Engineer: The target is a DUF676 domain-containing protein from Phytophthora parasitica: MCFGACLELAEFLRSQKPHTTDEAVNFVTHGYGALVLREAFRSVDWNYTKSKIVMLAPPNRGIRYHKSMKKHVGMAGYGGVAAEELATLSTEELDKRLGKLPRRCYPLVLAGNLCLNPFNQHNYPNDGLVMVEETGIPGEFRQQIIGAPHYLLPSHPKAIGLTQSFLGA

The starting minibinder is: MSDDEFLEEEFKELKELFKKNKALELELKQLEGGGYIVTIRFEDPDGKTKDIKLNSESPNKFKRKEWFKLVKGLIKQ

In silico complex, binder last:
């Protein structure tokens, strides 16, 4: 069960009802933050506003590296026990639990492919923690690959520029 | 400086950047389970309100620094 962040985000989203259906509410997530958002959407009726969602290095299909190093999950740099538990689920379990994004949500996935982690070199391409192939979500999505490791992806100039362009268009 | 104090200083910097760039509202919510929600509210040329809500997987100072670079970039747009 995903506690804390997922429940707080769901409650926060319920409190953020737009004044009109024409108001846009967009999202940017990093890492397991994408799973937290998808879980929150399971308990919030988010279908009356257009939302562009930029997902930076999202482990949407789970993390193969995480599964092979179960006892070292916290050492892989993910915080929050509940959110890390989501990343350990199989792709099939994640799809069943998290479902598709709400109808008016439009995802852009930014995946990192620079692995500086010597313990994850054989799961190519990856950002040290998340494989490019692990970032996909159910349904249609756009993807861009950026030469950055996981924790430097949000600050990479190309990631910032693509995020600005996608959310501003 | 504790993580809480450092976060307040970073958020103060974001508020100053916010004022310079015609954003309508900047809100920071720290999640008990870890991570942050930053809401940046804009008014587009049509007068309609846009929100950008950003959340991060990690509360620690090092990872938060890289995340806030993205937040600053979005405020400047």
């Amino acid at each position: 069960m995903c506690f804390g962040a997922c429940l707080e985000l769901a409650e926060f989203l319920r409190s953020q009802k737009p004044h009109t259906t024409d108001e846009a509410v967009n999202f940017v997530t990093h890492g397991y933050g994408a799973l937290v958002l998808r879980e929150a959407f399971r308990s919030v009726d988010w279908n009356y506003t257009k939302s562009k969602i930029v997902m930076l290095a999202p482990p949407n299909r789970g993390i193969r590296y995480h599964k092979s190093m179960k006892k070292h999950v916290g050492m892989a740099g993910y915080g929050g026990v509940a959110a890390e538990e989501l990343a350990t689920l199989s792709t099939e379990e994640l799809d069943k639990r998290l479902g598709k994004l709400p109808r008016r949500c439009y995802p852009l996935v930014l995946a990192g492919n620079l692995c500086l982690n010597p313990f994850n070199q054989h799961n190519y391409p990856n950002d040290g923690l998340v494989m490019v192939e692990e970032t996909g979500i159910p349904g249609e999505f756009r993807q861009q690959i950026i030469g950055a490791p996981h924790y430097l992806l949000p600050s990479h100039p190309k990631a910032i520029g693509l995020t600005q362009s996608f959310l501003g268009a | 400086m504790s993580d809480d104090e450092f976060l307040e200083e970073e958020f103060k910097e974001l508020k100053e950047l916010f004022k310079k760039n015609k954003a309508l509202e900047l809100e920071l919510k720290q999640l008990e389970g870890g991570g942050y929600i930053v809401t940046i509210r804009f008014e587009d040329p049509d007068g309609k309100t846009k929100d950008i809500k950003l959340n991060s997987e990690s509360p620690n100072k090092f990872k938060r620094k890289e995340w806030f670079k993205l937040v600053k970039g979005l405020i400047k747009q």

Analyst: The structures and binding effects, however plausible, are all computed rather than measured.

Engineer: What does Leu70His do in the binder's second helix?

Analyst: It is expected to reduce affinity. Leucine rests against the target's Pro154, Ile160 and Thr163, whereas the mutant cannot be placed reliably. Histidine may be too polar for this largely hydrophobic patch.

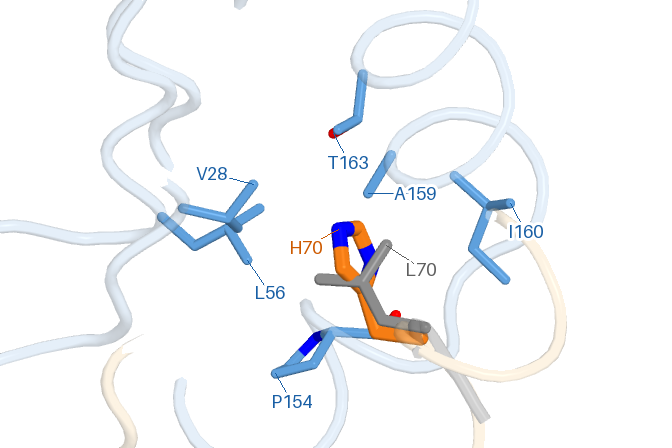
Leu70His near target Pro154, Ile160 and Thr163, with the old side chain gray, the new orange and target residues blue. Only one of the repeated predictions is pictured each time, with dashes for its possible hydrogen bonds; a bond that most other predictions lack is treated as absent in the text.

Engineer: And Ile52Leu, in the binder's third strand?

Analyst: Predicted affinity is lower. Isoleucine touches target Leu167, and with leucine the binding arrangement becomes uncertain. Both are hydrophobic, but isoleucine branches at its beta carbon, a shape that generally suits strands.

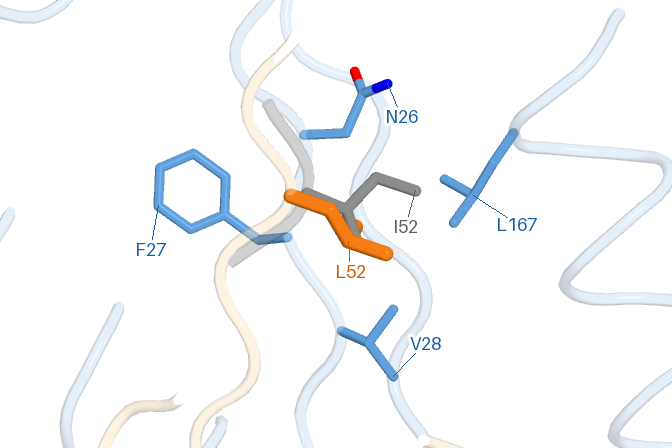
Ile52Leu near target Val28 and Leu167.

Engineer: What about Ser58Gln, further along that strand?

Analyst: The mutant ranks worse. Serine has no lasting contact with the target, and glutamine yields no dependable model of the complex, so the contacts leave this unexplained.

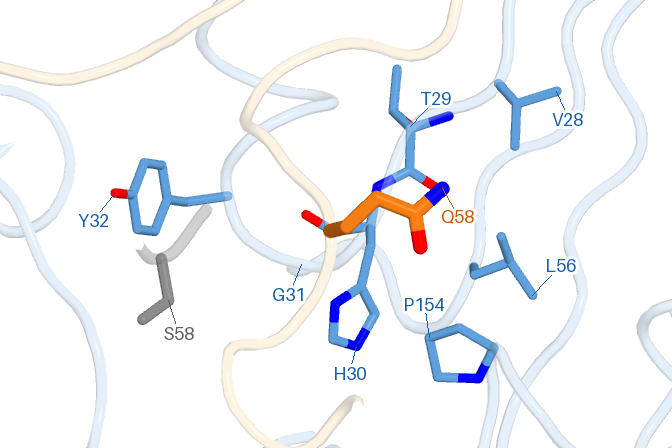
Ser58Gln overlaid on the parent's pose, near target His30, Gly31 and Tyr32.

Engineer: How does Asp51Phe fare in the same strand?

Analyst: Predicted affinity is essentially unchanged. Both residues touch target Val25 and form backbone hydrogen bonds with Ala24 and Asn26, which need no particular side chain. The ring also reaches target Glu23, while binder Asn55 loses a contact with target Gly33.

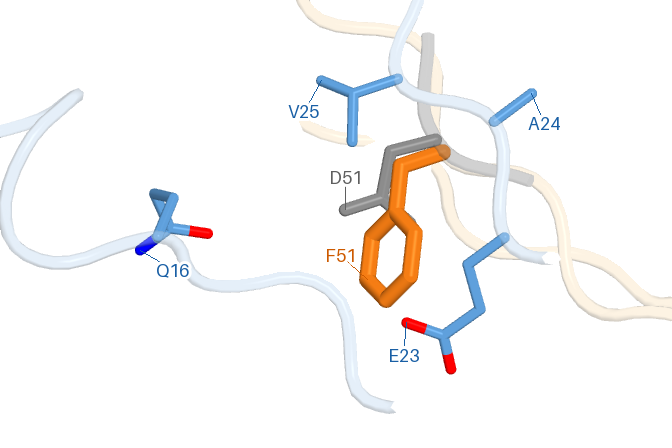
Asp51Phe near target Glu23, Ala24 and Val25.

Engineer: And Asn55Val, also in the third strand?

Analyst: The modelled interaction gets stronger, and this becomes the parent sequence. Asparagine touches target Thr29 and hydrogen-bonds to the backbones of Val28, His30 and Gly33. Valine keeps only the Val28 bond but reaches target Leu9. Elsewhere, binder Gly33 gains a backbone hydrogen bond to target Glu8, and binder Glu57 loses its bond to target His150. A nonpolar, strand-favoring residue beside Leu9 apparently outweighs the lost bonds.

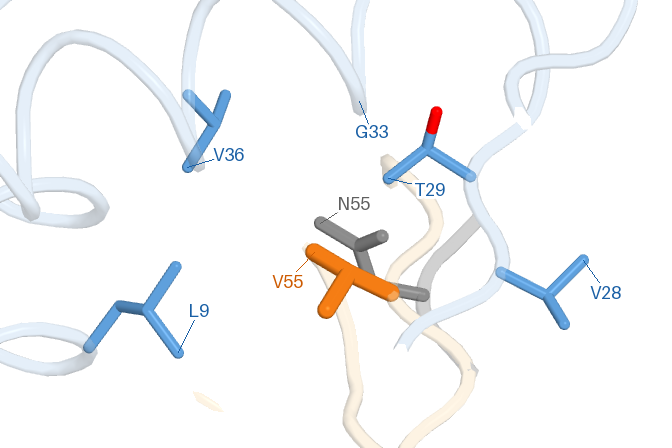
Asn55Val near target Leu9, Val28, Thr29 and Gly33.

Engineer: What happens with Glu66Asn in the second helix?

Analyst: It ranks about level with the parent. Asparagine preserves glutamate's contact with target Leu152 and hydrogen bond to Ser155, so the charge seems dispensable. It adds a bond to the target's Tyr151 backbone, and binder Arg41 gains one to target Gln16, without evident benefit.

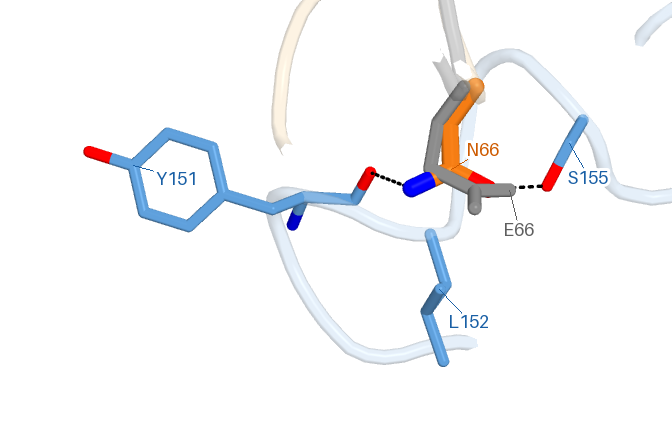
Glu66Asn near target Tyr151, Leu152 and Ser155.

Engineer: And Gln77His, at the binder's C-terminus?

Analyst: The predicted effect is neutral. Glutamine only grazes target Gln164 and Ala169, while histidine lies against both and hydrogen-bonds to the Ala169 backbone. Binder Thr49 also meets target Glu23. Contacts between chain ends may be too mobile to matter much.

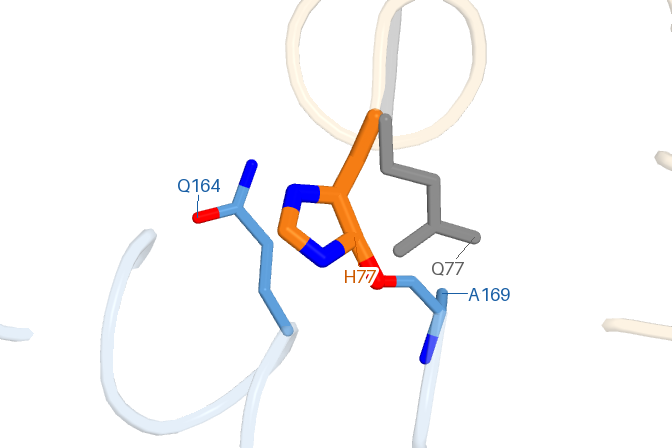
Gln77His near target Gln164 and Ala169.

Engineer: What does Val55Gln do?

Analyst: The modelled interaction gets weaker. Glutamine keeps the backbone bond to target Val28 but trades the Leu9 contact for Val36. Both amides tried here miss Leu9, suggesting that this spot prefers a compact hydrophobic group.

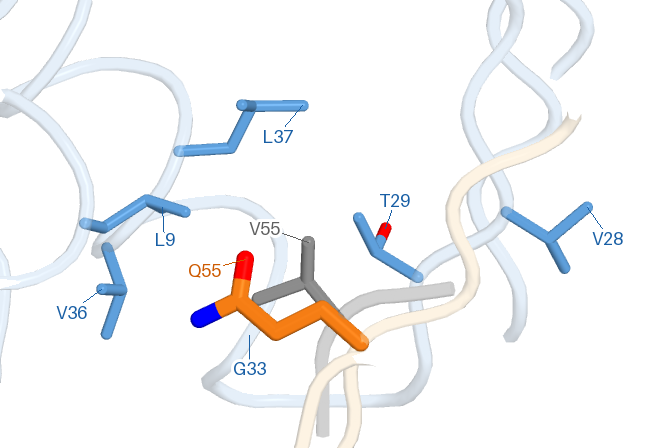
Val55Gln near target Leu9, Val28 and Val36.

Engineer: How about Ile52Glu?

Analyst: The predicted effect is negative. Glutamate still touches target Leu167, which binder Leu74 now reaches too. However, a carboxylate beside leucine probably loses some hydration without finding a polar partner, and it lacks isoleucine's branched shape.

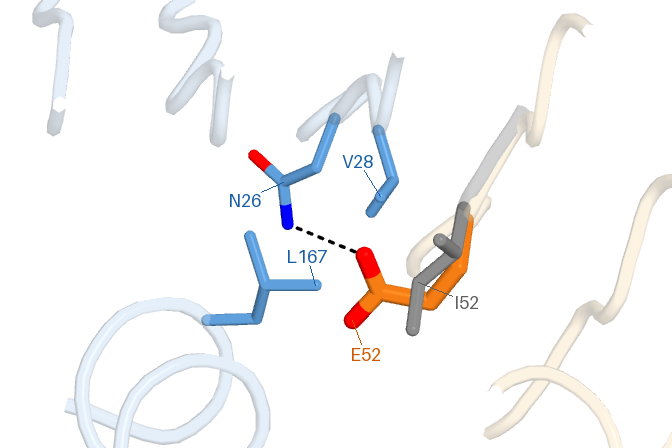
Ile52Glu near target Asn26, Val28 and Leu167.

Engineer: And Leu70Tyr?

Analyst: It ranks worse. Tyrosine retains leucine's three partners, adds target Val28 and Leu56, and hydrogen-bonds to Thr163. But binder Glu66 loses packing against target Ser155, and binder Leu74 against target Gln164, although binder Gln77 settles against the latter. The bulky ring may disturb how the helix sits. Like histidine, it also brings polarity to a mostly nonpolar patch.

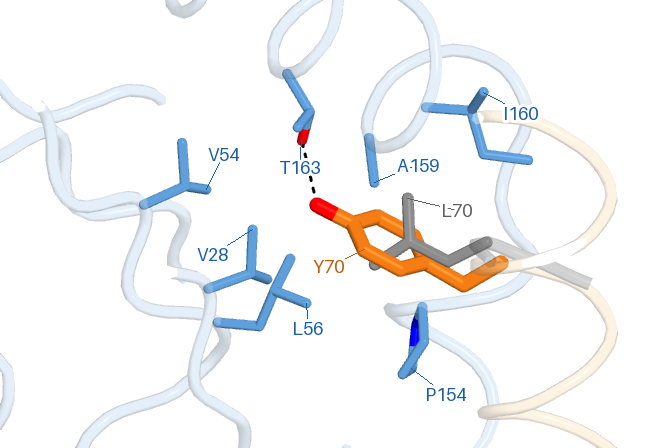
Leu70Tyr near target Val28, Leu56, Pro154, Ile160 and Thr163.

Engineer: What about Trp67Phe, in the same helix?

Analyst: The modelled interaction stays much the same. Tryptophan spans target Val28, Thr29, His30 and Pro154, while phenylalanine covers only the last two. A smaller aromatic ring seems sufficient.

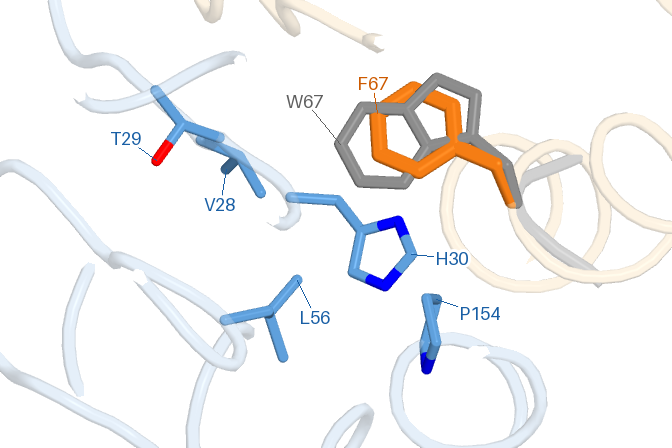
Trp67Phe near target Val28, Thr29, His30 and Pro154.

Engineer: How does Lys53Ile fare in the third strand?

Analyst: This mutation is expected to enhance affinity, and it joins Val55 in the parent sequence. Isoleucine gives up lysine's hydrogen bond and contact with target Gln16, but keeps Phe12, Val25, Phe27 and the backbone bonds to Asn26 and Val28. That hydrophobic cluster probably prefers an uncharged, branched partner.

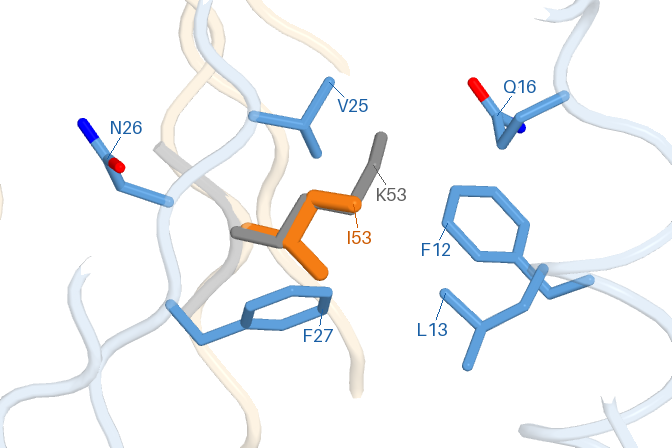
Lys53Ile near target Phe12, Gln16, Val25 and Phe27.

Engineer: And the charge reversal Lys63Glu, in the second helix?

Analyst: Predicted affinity hardly moves. Both side chains touch target Tyr151. Glutamate adds contact and a hydrogen bond with target Tyr78, while binder Glu57 loses its bond to the target's Tyr32 backbone. The changes may cancel out.

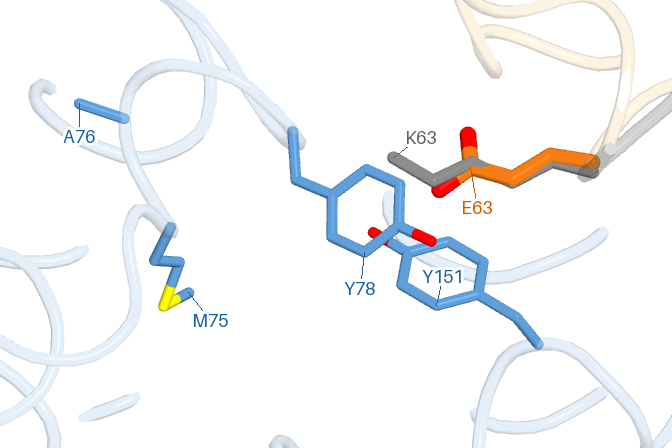
Lys63Glu near target Tyr78 and Tyr151.

Engineer: What does Ile52Met do?

Analyst: Predicted affinity is lower, even though methionine keeps target Leu167 and adds Val28. Leucine, glutamate and methionine all lack beta branching, so isoleucine may help by steadying the strand, beyond simply being hydrophobic.

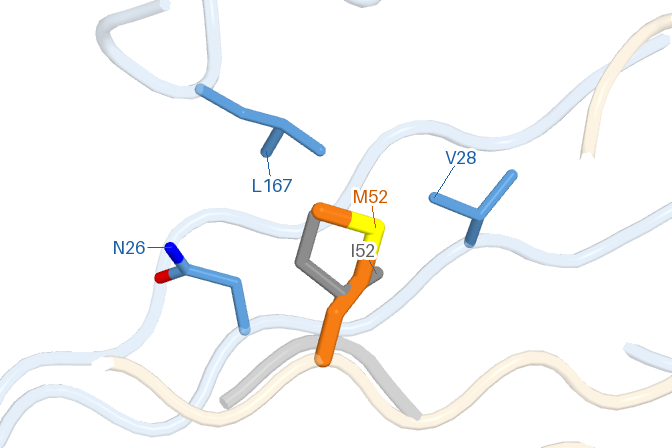
Ile52Met near target Val28 and Leu167.

Engineer: And Ile53Ser?

Analyst: It is expected to reduce affinity. The backbone bonds and the contact with target Phe27 survive, but serine is too short to reach Phe12 and Val25. Together with the lysine comparison, this suggests the position needs both bulk and nonpolar character.

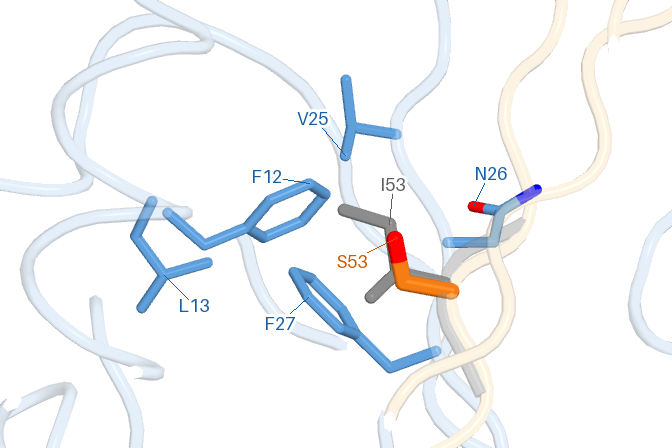
Ile53Ser near target Phe12, Val25 and Phe27.

Engineer: What about Gly35Phe, in the binder's second strand?

Analyst: Predicted affinity is higher, so the mutation is kept. Glycine makes no consistent target contact, whereas the ring nestles among the target's Ala5, Tyr32, Gly33, Val36 and Gly79, probably filling a vacant, largely nonpolar hollow. Binder Glu32 also gains contact with target Gly4, and binder Thr49 a backbone hydrogen bond to target Glu23.

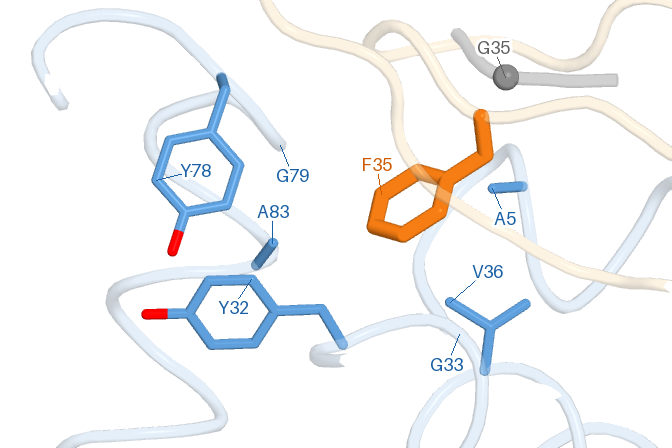
Gly35Phe near target Ala5, Tyr32, Gly33, Val36 and Gly79.

Engineer: Which design comes out best overall?

Analyst: The one combining Asn55Val, Lys53Ile and Gly35Phe. It ranks far better than the start, and its interface is predicted with confidence: MSDDEFLEEEFKELKELFKKNKALELELKQLEGGFYIVTIRFEDPDGKTKDIILVSESPNKFKRKEWFKLVKGLIKQ

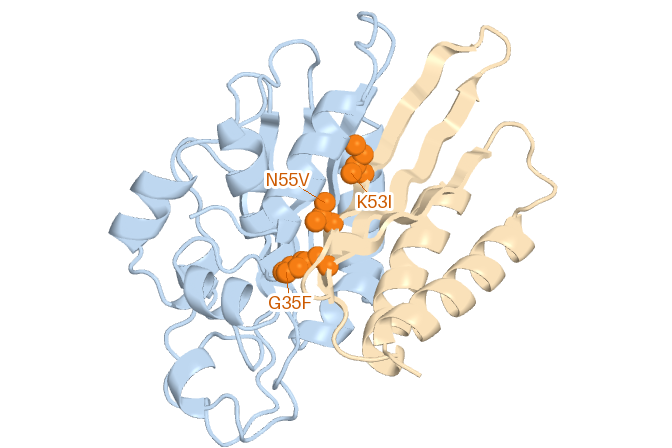
The final complex, with the target pale blue, the binder pale orange and side chains that differ from the start as orange spheres.

Engineer: So what does this target want from a binder?

Analyst: The predictions favor a strand that pairs through binder residues 49, 51, 53 and 55 with the target's backbone from Ala24 to His30. Along it, they prefer beta-branched hydrophobic side chains: Ile52 against target Leu167, Ile53 against Phe12, Val25 and Phe27, and Val55 against Leu9. Beside it, binder Phe35 supplies a large nonpolar ring between target Ala5 and Tyr32.

On the binder's helix, they favor Leu70 against target Pro154, Ile160 and Thr163, with either aromatic tried at 67 covering His30 and Pro154. Binder positions 51, 63, 66 and 77 tolerate the replacements tried.

They disfavor polar side chains at 53 and 55, polar rings at 70, glutamine at 58, and even leucine or methionine at 52. Extra contacts or hydrogen bonds alone do not reliably raise predicted affinity, and well-fitted nonpolar side chains appear to matter more.